The target was a DUF4936 family protein from Sphaerotilaceae, possibly a single domain of it.

Target sequence: MELYIYYRIAESDAQAFAAELDALVPRLTARCPGLRSRWLRRPESRDGMLTIMEIHHHPDGLPAAMVRDIEDLLSSWPASRVGPRHVEAFTELPHSTHPDVHRRSCD

Starting antibody Fv (heavy chain H: and light chain L:, each numbered sequentially; target residues carry no prefix): VH: QVQLQESGPGLVKPSETLSVTCTVSGGSVRARYVHWGWIRQPPGKGLEWIGSIYPNGRTNYNPSLKSRVTISVDTSKNQFSLKLSSVTAADTAVYYCARKRLIYDSETNITFTSLFDHWGQGTLVTVSS VL: DIQMTQSPSTLSASVGDSVTITCRASQSIEDYLAWYQQKPGKAPKLLIYKASNLQSGVPSRFSGSGSGTEFTLTISSLQPDDFATYYCQQEYDRLLTFGQGTKLEIK

Predicted starting complex, target first:
């Protein structure tokens, strides 16, 4: 399971958001060992707003307890956020060739 | 199993500070996945959210009250408290404390939402000159 | 600030009727809406969260619907125990707002 979380910030708050992220990452790493996280933005703003995509992944799969710990830390974060955190959880779509397919099919 | 009990002064004079305390039993005021809130209801009127406090100490306050409100946690007593300064008769109300719990619903393929799932019984505070 | 307006303010109905209470938001709150029931002298009780999800232990005659700015709470086959005041609450932003309430009176 992987988490894809999106929300908006005002474009004028982009620098404050970056500072909040720098402060957050050590706390998140300590609480959630082995968690890999990324923060992306849409390339363009709309109506002065930036859409942020926050992604969480764990090499061994993302356990439900860790999902709860992520949201426990981040439900009030960032201070610059406008509106809700939209949390989407995905699991890998199983198919018969997925684990056995070598990525040489382009030949 | 979690229970909340408000304790307040009953009567407060105008211009003074209203102080109400919520004692948490059957759980920790520092519990993960919960936030603590204060809601009030003037007699015969609707509900008004006052503010909330998160486990990390951050607070959110109703903007109409923000300049007068402080919410705090006392971990050693397993309590959280509300202070409302410079009160008037308009602040006469039943004051409720409540637990706000994060819900993850895997059936809808997410959404963390927060809702007040446990409430104290309320305590009336009257502001009278 | 997001304002929540309920209608009607008072509703009278007979046991066995179906009733609908409406809640309107001043701006889109997506589906971030909860419904509460409050009986005289008691604290509110959560009925419905995220517009349409029934809280555990709440009878199935209660249902919620809507999204955006318009929401309804429906009580089918009204029981005497359903005499109460009902409040909607938005949870879209972190500045929680309640509707003014709808008093349901049973004839």
């Amino acid at each position: 399971m992987e988490l894809y979380i999106y929300y908006r910030i005002a474009e004028s708050d982009a620098q404050a958001f970056a500072a909040e992220l720098d402060a957050l990452v050590p706390r998140l790493t300590a609480r959630c060992p082995g968690l890999r996280s990324r923060w992306l933005r849409r390339p363009e703003s709309r109506d002065g707003m930036l859409t942020i995509m926050e992604i969480h992944h764990h090499p061994d799969g993302l356990p439900a307890a860790m999902v709860r710990d992520i949201e426990d830390l981040l439900s009030s974060w960032p201070a610059s956020r406008v509106g809700p955190r939209h949390v989407e959880a995905f699991t890998e779509l199983p198919h018969s060739t997925h684990p056995d397919v070598h990525r040489r099919s382009c030949d | 199993q979690v229970q909340l009990q408000e304790s307040g002064p009953g009567l407060v004079k105008p211009s003074e500070t209203l102080s109400v305390t919520c004692t948490v039993s059957g759980g920790s005021v520092r519990a993960r996945y919960v936030h603590w809130g204060w809601i009030r209801q003037p007699p015969g009127k609707g509900l008004e959210w006052i503010g909330s406090i998160y486990p990390n100490g951050r607070t959110n306050y109703n903007p109409s009250l923000k300049s007068r409100v402080t919410i705090s946690v006392d971990t050693s007593k397993n309590q959280f408290s509300l202070k409302l300064s410079s009160v008037t008769a308009a602040d006469t109300a039943v004051y409720y404390c409540a637990r706000k719990r994060l819900i993850y619903d895997s059936e809808t393929n997410i959404t963390f939402t927060s809702l007040f799932d446990h409430w104290g019984q309320g305590t009336l505070v009257t502001v009278s000159s | 600030d997001i304002q929540m307006t309920q209608s009607p303010s008072t509703l009278s109905a007979s046991v066995g009727d179906s009733v609908t209470i409406t809640c309107r938001a001043s701006q889109s709150i997506e589906d971030y809406l909860a419904w509460y029931q409050q009986k005289p002298g008691k604290a509110p009780k959560l009925l419905i969260y995220k517009a349409s999800n029934l809280q555990s232990g709440v009878p199935s005659r209660f249902s919620g619907s809507g999204s955006g700015t318009e929401f309804t709470l429906t009580i089918s086959s009204l029981q005497p125990d359903d005499f109460a005041t009902y409040y909607c609450q938005q949870e879209y932003d972190r500045l929680l707002t309640f509707g003014q309430g709808t008093k349901l009176e049973i004839k």

All structures and binding outcomes described here were computational estimates, and none was measured.

The first candidate, H:S106E in CDR-H3, scored level with the starting design, which served as the reference. Neither the serine nor the glutamate made a steady contact with the target, so the added charge had no evident partner. Elsewhere, L:Arg94 lost its hydrogen bond to the backbone of Pro78. The replacement was not kept.

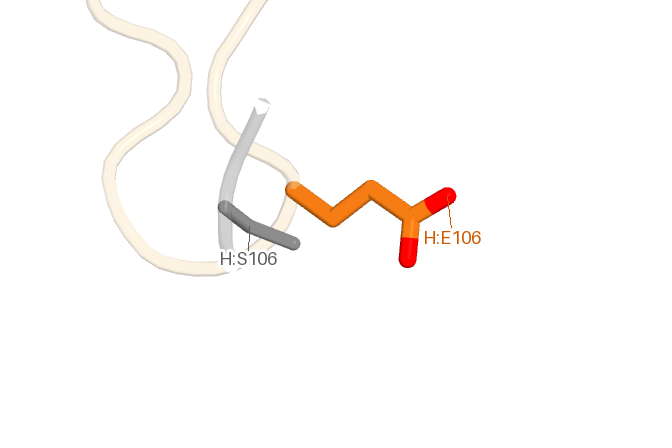
H:S106E, with the old binder laid onto the new pose, the old side chain in gray and the new one in orange; target residues, blue in these close-ups, are too distant to be drawn here. In every panel, a dashed line is a polar contact in that particular model; the description keeps to bonds found in a majority of the models.

H:S114W, also in CDR-H3, was predicted to improve binding greatly. The small serine had made no lasting contact, whereas the tryptophan packed against Asp72 and Ser75 on a target helix. Its broad indole ring probably filled space that serine could not reach across. H:Asn56 also gained a hydrogen bond to Ser76, while L:Arg94 lost one to the Ala79 backbone. This candidate became the reference.

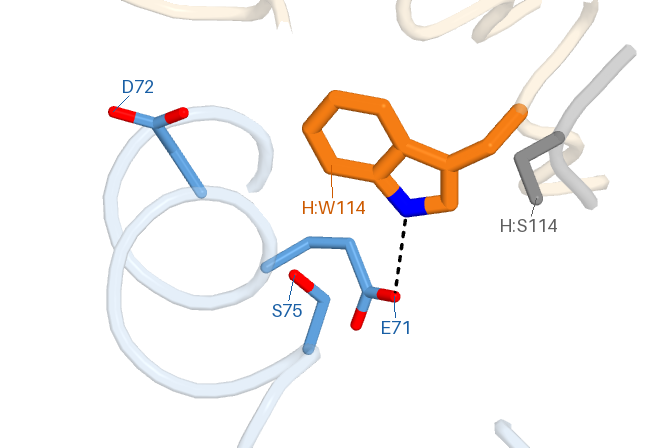
H:S114W beside target residues Glu71, Asp72 and Ser75.

The pair H:Y104E + L:Y32M scored above the reference. In CDR-H3, H:Tyr104 had lain against Ala64, Val67 and Arg68, and the glutamate gave up those contacts. In CDR-L1, methionine covered Pro84 as the tyrosine had. Around them, H:Leu102 gained packing on Asp72, H:Phe112 traded Glu71 for Arg68, and H:Trp114 formed a hydrogen bond to Ser75, while H:His35 and H:Asn56 lost theirs to Ser75 and Ser76, respectively. Removing the bulky H:Tyr104 may have let its neighbors settle against the helix, but this candidate alone could not separate the two replacements. Both were carried forward.

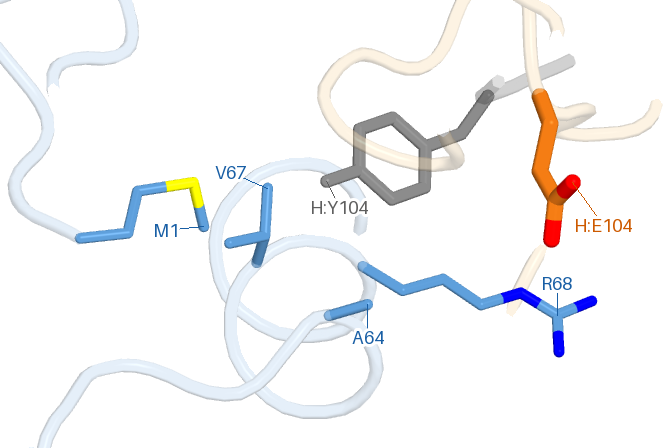
H:Y104E with target residues Met1, Ala64, Val67 and Arg68.

H:N109G left predicted binding essentially unchanged. The CDR-H3 asparagine had only grazed Ala64, and glycine made no steady contact, so removing the side chain seemed to cost little. The reference stayed as it was.

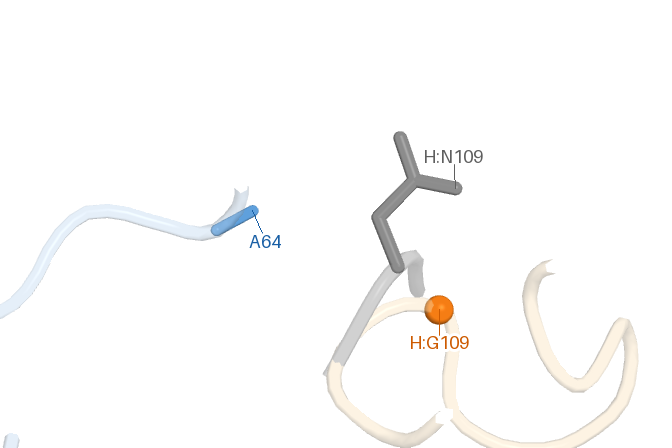
H:N109G near target residue Ala64.

L:E30N + L:Y92F was predicted to impair binding. L:Glu30 in CDR-L1 had hydrogen-bonded to His86 on a target strand, but the shorter, neutral asparagine merely brushed it. In CDR-L3, phenylalanine kept the tyrosine's packing on Pro84 and added His86. L:Met32 came off Pro84, and H:Phe112 picked up Ala64. The lost hydrogen bond was a plausible cause, although removal of the tyrosine hydroxyl could also have mattered. Neither replacement was tested alone, and neither was kept.

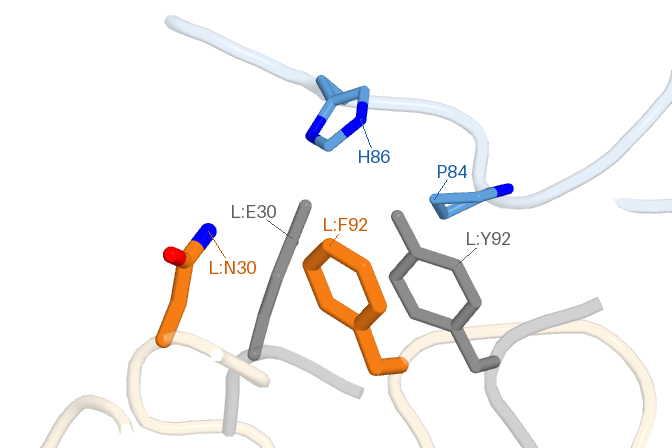
L:Y92F and L:E30N with target residues Pro84 and His86.

With H:N60Y in CDR-H2, the design scored above the reference. The asparagine had no steady partner, whereas the longer tyrosine packed on Ser76 and hydrogen-bonded to its backbone. A ring tipped with a hydroxyl appeared well suited to this loop residue, supplying both surface and a polar contact. H:Asn56 regained its bond to Ser76, H:Arg58 packed there too, and L:Glu30 packed on His86, although L:Arg94 lost a bond to the Ala79 backbone. This became the new reference.

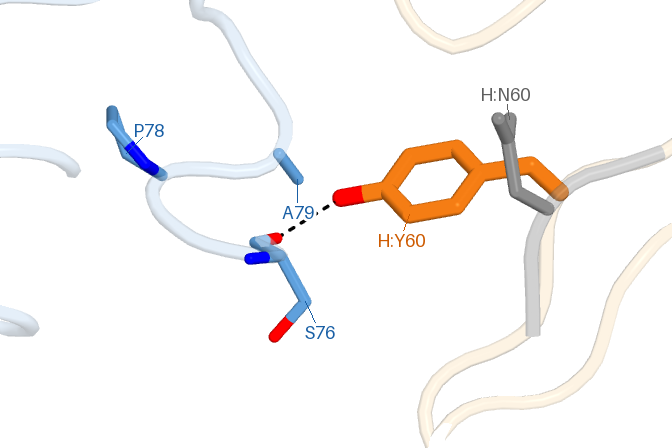
H:N60Y with target residues Ser76, Pro78 and Ala79.

Tried again on this background, H:N109G once more scored about even with the reference. This time the asparagine had no steady contact and the glycine just skimmed Ala64. A new backbone hydrogen bond between H:Leu102 and Arg68 brought no evident benefit, and the asparagine was retained.

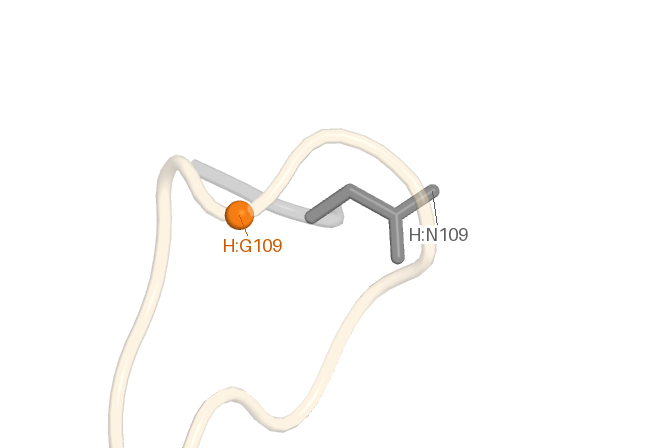
H:N109G, with no target residue near enough to be drawn.

The reversion L:M32Y made no clear difference to predicted binding. Both side chains packed on Pro84, consistent with a proline ring accepting either an aromatic or a flexible hydrophobic partner. H:Arg58 gained packing on Ala79, and L:Arg94 lost its packing on Ser76. The result suggested that H:Y104E had supplied the earlier paired gain, though the background had since changed. Methionine stayed.

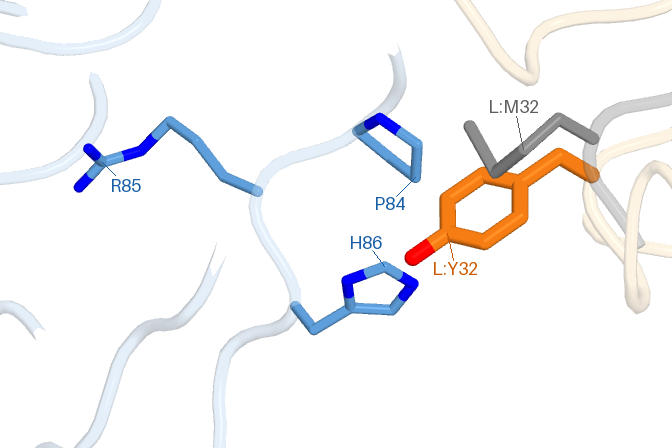
L:M32Y with target residues Pro84, Arg85 and His86.

H:L102F in CDR-H3 scored far below the reference. Leucine had fitted against Arg68, Glu71 and Asp72 along the helix. Phenylalanine kept Arg68 and Glu71 but lost Asp72, and H:Trp114 lost its hydrogen bond to Ser75. A new salt bridge from H:Glu104 to Arg68 did not compensate. The larger, rigid ring probably disturbed a fit that suited branched leucine, and it was rejected.

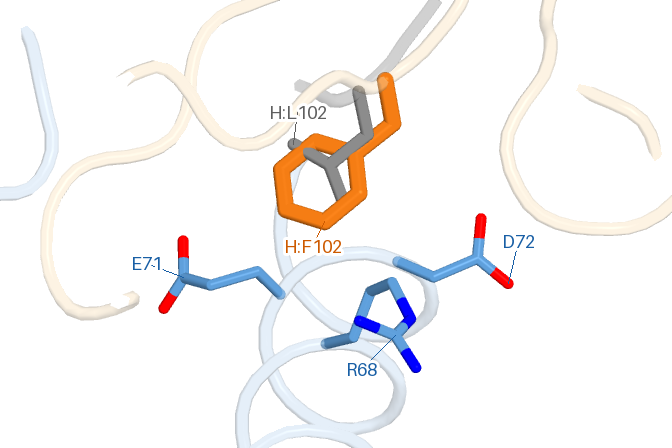
H:L102F against target residues Arg68, Glu71 and Asp72.

Predicted binding held roughly steady with H:R58L in CDR-H2. The arginine had formed a salt bridge with Glu20, hydrogen-bonded to the Ser76 backbone and packed on Ser76. Leucine preserved only the packing, and L:Tyr92 lost contact with Gly83. These polar bonds apparently gave little net benefit, perhaps because water could satisfy the same groups. The reference kept its arginine.

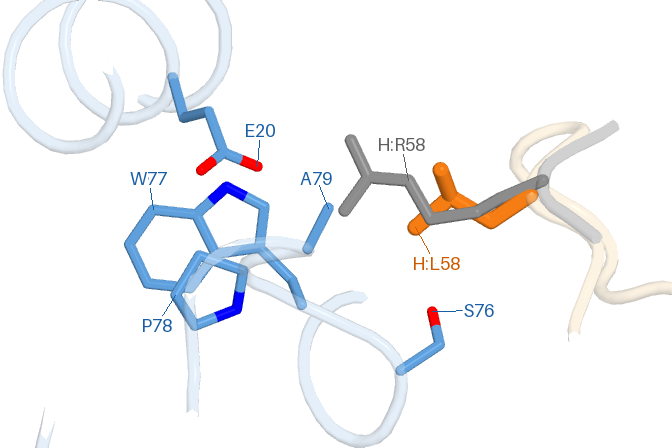
H:R58L with target residues Glu20, Ser76, Trp77, Pro78 and Ala79.

L:R94S in CDR-L3 was predicted to impair binding severely. The arginine had hydrogen-bonded to the backbone of Ser76, Pro78 and Arg81 and packed on Ser76 and Arg81, despite sharing the latter's positive charge. Serine made no steady contact. Arginine's reach and its guanidinium group, which can donate to several backbone carbonyls at once, probably anchored this loop. New contacts from H:Arg58 to Ala79 and from H:Leu102 to Arg68 did not offset the loss, and the candidate was dropped.

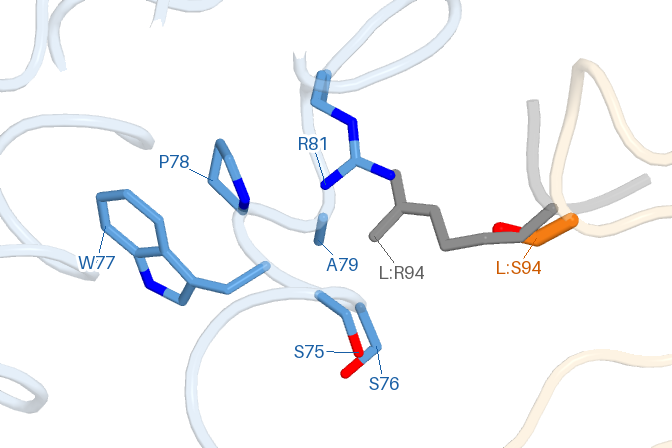
L:R94S with target residues Ser75, Ser76, Trp77, Pro78, Ala79 and Arg81.

H:W114T scored below the reference. Threonine reproduced neither the tryptophan's packing on Asp72 and Ser75 nor its hydrogen bond to Ser75. H:Leu102 also lost Arg68, while H:Phe112 regained Glu71. Like the original serine, threonine seemed too short to reach the helix, and tryptophan was retained.

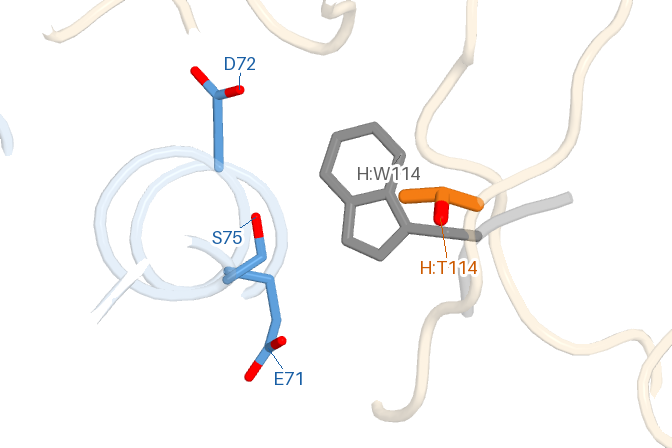
H:W114T with target residues Glu71, Asp72 and Ser75.

For H:F112Y in CDR-H3, the prediction was about the same as for the reference. Either ring packed on Val67 and Arg68, and the added hydroxyl found no hydrogen-bond partner on the target. Phenylalanine stayed in place.

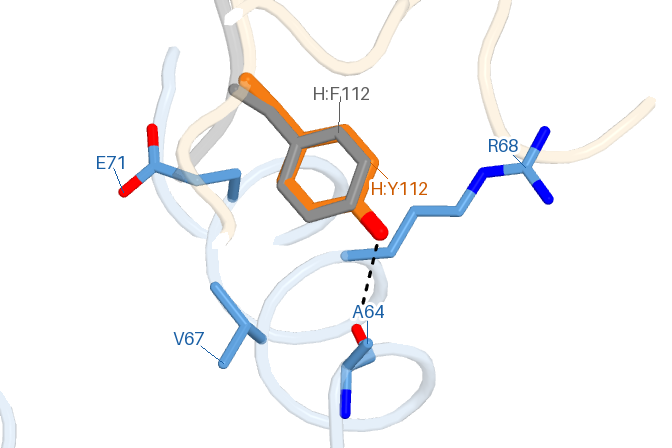
H:F112Y with target residues Ala64, Val67, Arg68 and Glu71.

L:R94L fell far below the reference. Leucine still packed on Ser76, but lost the contact with Arg81 and could not make the arginine's hydrogen bonds to the loop backbone. H:Asn56 and H:Arg58 also lost their hydrogen bond and packing, respectively, at Ser76. Hydrophobic contact alone appeared insufficient, and the replacement was discarded.

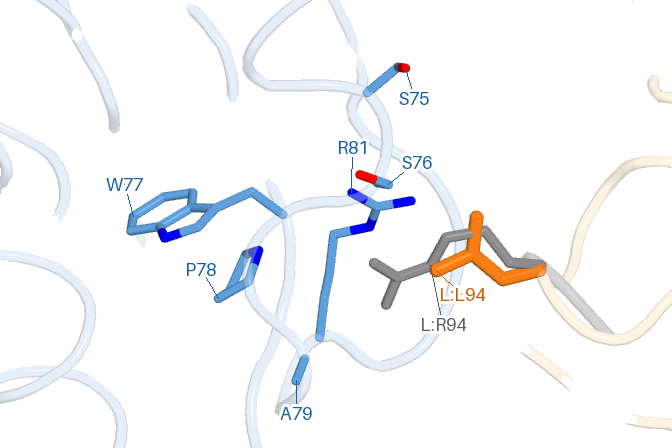
L:R94L with target residues Ser75, Ser76, Trp77, Pro78, Ala79 and Arg81.

A large drop in binding was predicted for L:R94W. Despite its size, tryptophan held no steady contact with the loop that arginine had gripped. H:Asn56 lost its bond to Ser76, and L:Glu30 its packing on His86. With small, aliphatic and aromatic replacements all scoring poorly, the position seemed to need arginine's combination of length and hydrogen-bond donors. The reference was unchanged.

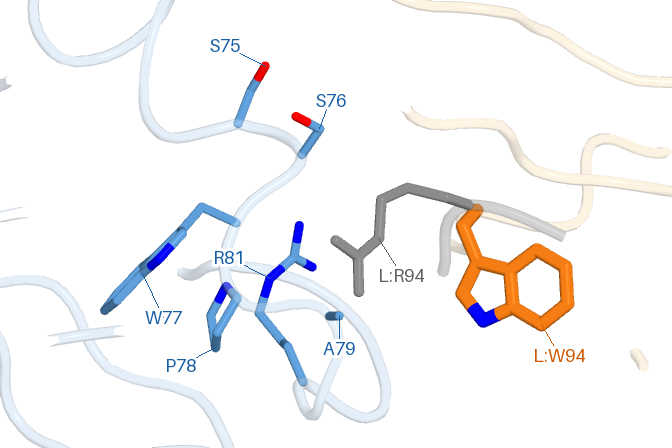
L:R94W with target residues Ser75, Ser76, Trp77, Pro78, Ala79 and Arg81.

The best design overall carried H:N60Y + H:Y104E + H:S114W + L:Y32M. It scored far above the start, and its interface was predicted with confidence.

Final sequence: VH: QVQLQESGPGLVKPSETLSVTCTVSGGSVRARYVHWGWIRQPPGKGLEWIGSIYPNGRTYYNPSLKSRVTISVDTSKNQFSLKLSSVTAADTAVYYCARKRLIEDSETNITFTWLFDHWGQGTLVTVSS VL: DIQMTQSPSTLSASVGDSVTITCRASQSIEDMLAWYQQKPGKAPKLLIYKASNLQSGVPSRFSGSGSGTEFTLTISSLQPDDFATYYCQQEYDRLLTFGQGTKLEIK

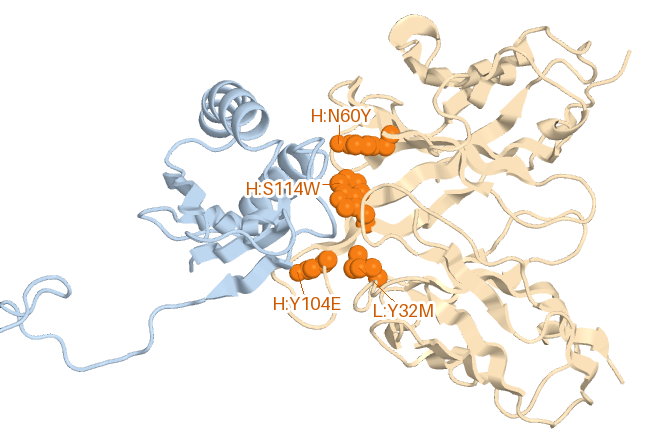
The final complex, with the target in pale blue, the binder in pale orange and the side chains that differ from the start as orange spheres.

Taken together, the predictions favored a binder that gripped both the target helix from Val67 to Ser75 and the following loop. Along the helix, they favored tryptophan at H:114 over Asp72 and Ser75, leucine at H:102, and either phenylalanine or tyrosine at H:112. Glutamate was probably preferable to tyrosine at H:104. H:Tyr33 also contacted Arg68, Asp69 and Asp72, but was never varied. On the loop, the favored residues offered hydrogen bonds to the backbone: arginine at L:94 and tyrosine at H:60. Pro84 accepted methionine or tyrosine at L:32, and L:Glu30 and L:Tyr92 were best left together near His86 and Pro84. The replacements tried at H:58, H:106 and H:109 mattered little. The predictions argued against shrinking H:114, putting phenylalanine at H:102, or giving up L:Arg94, even though it lay beside the target's like-charged Arg81.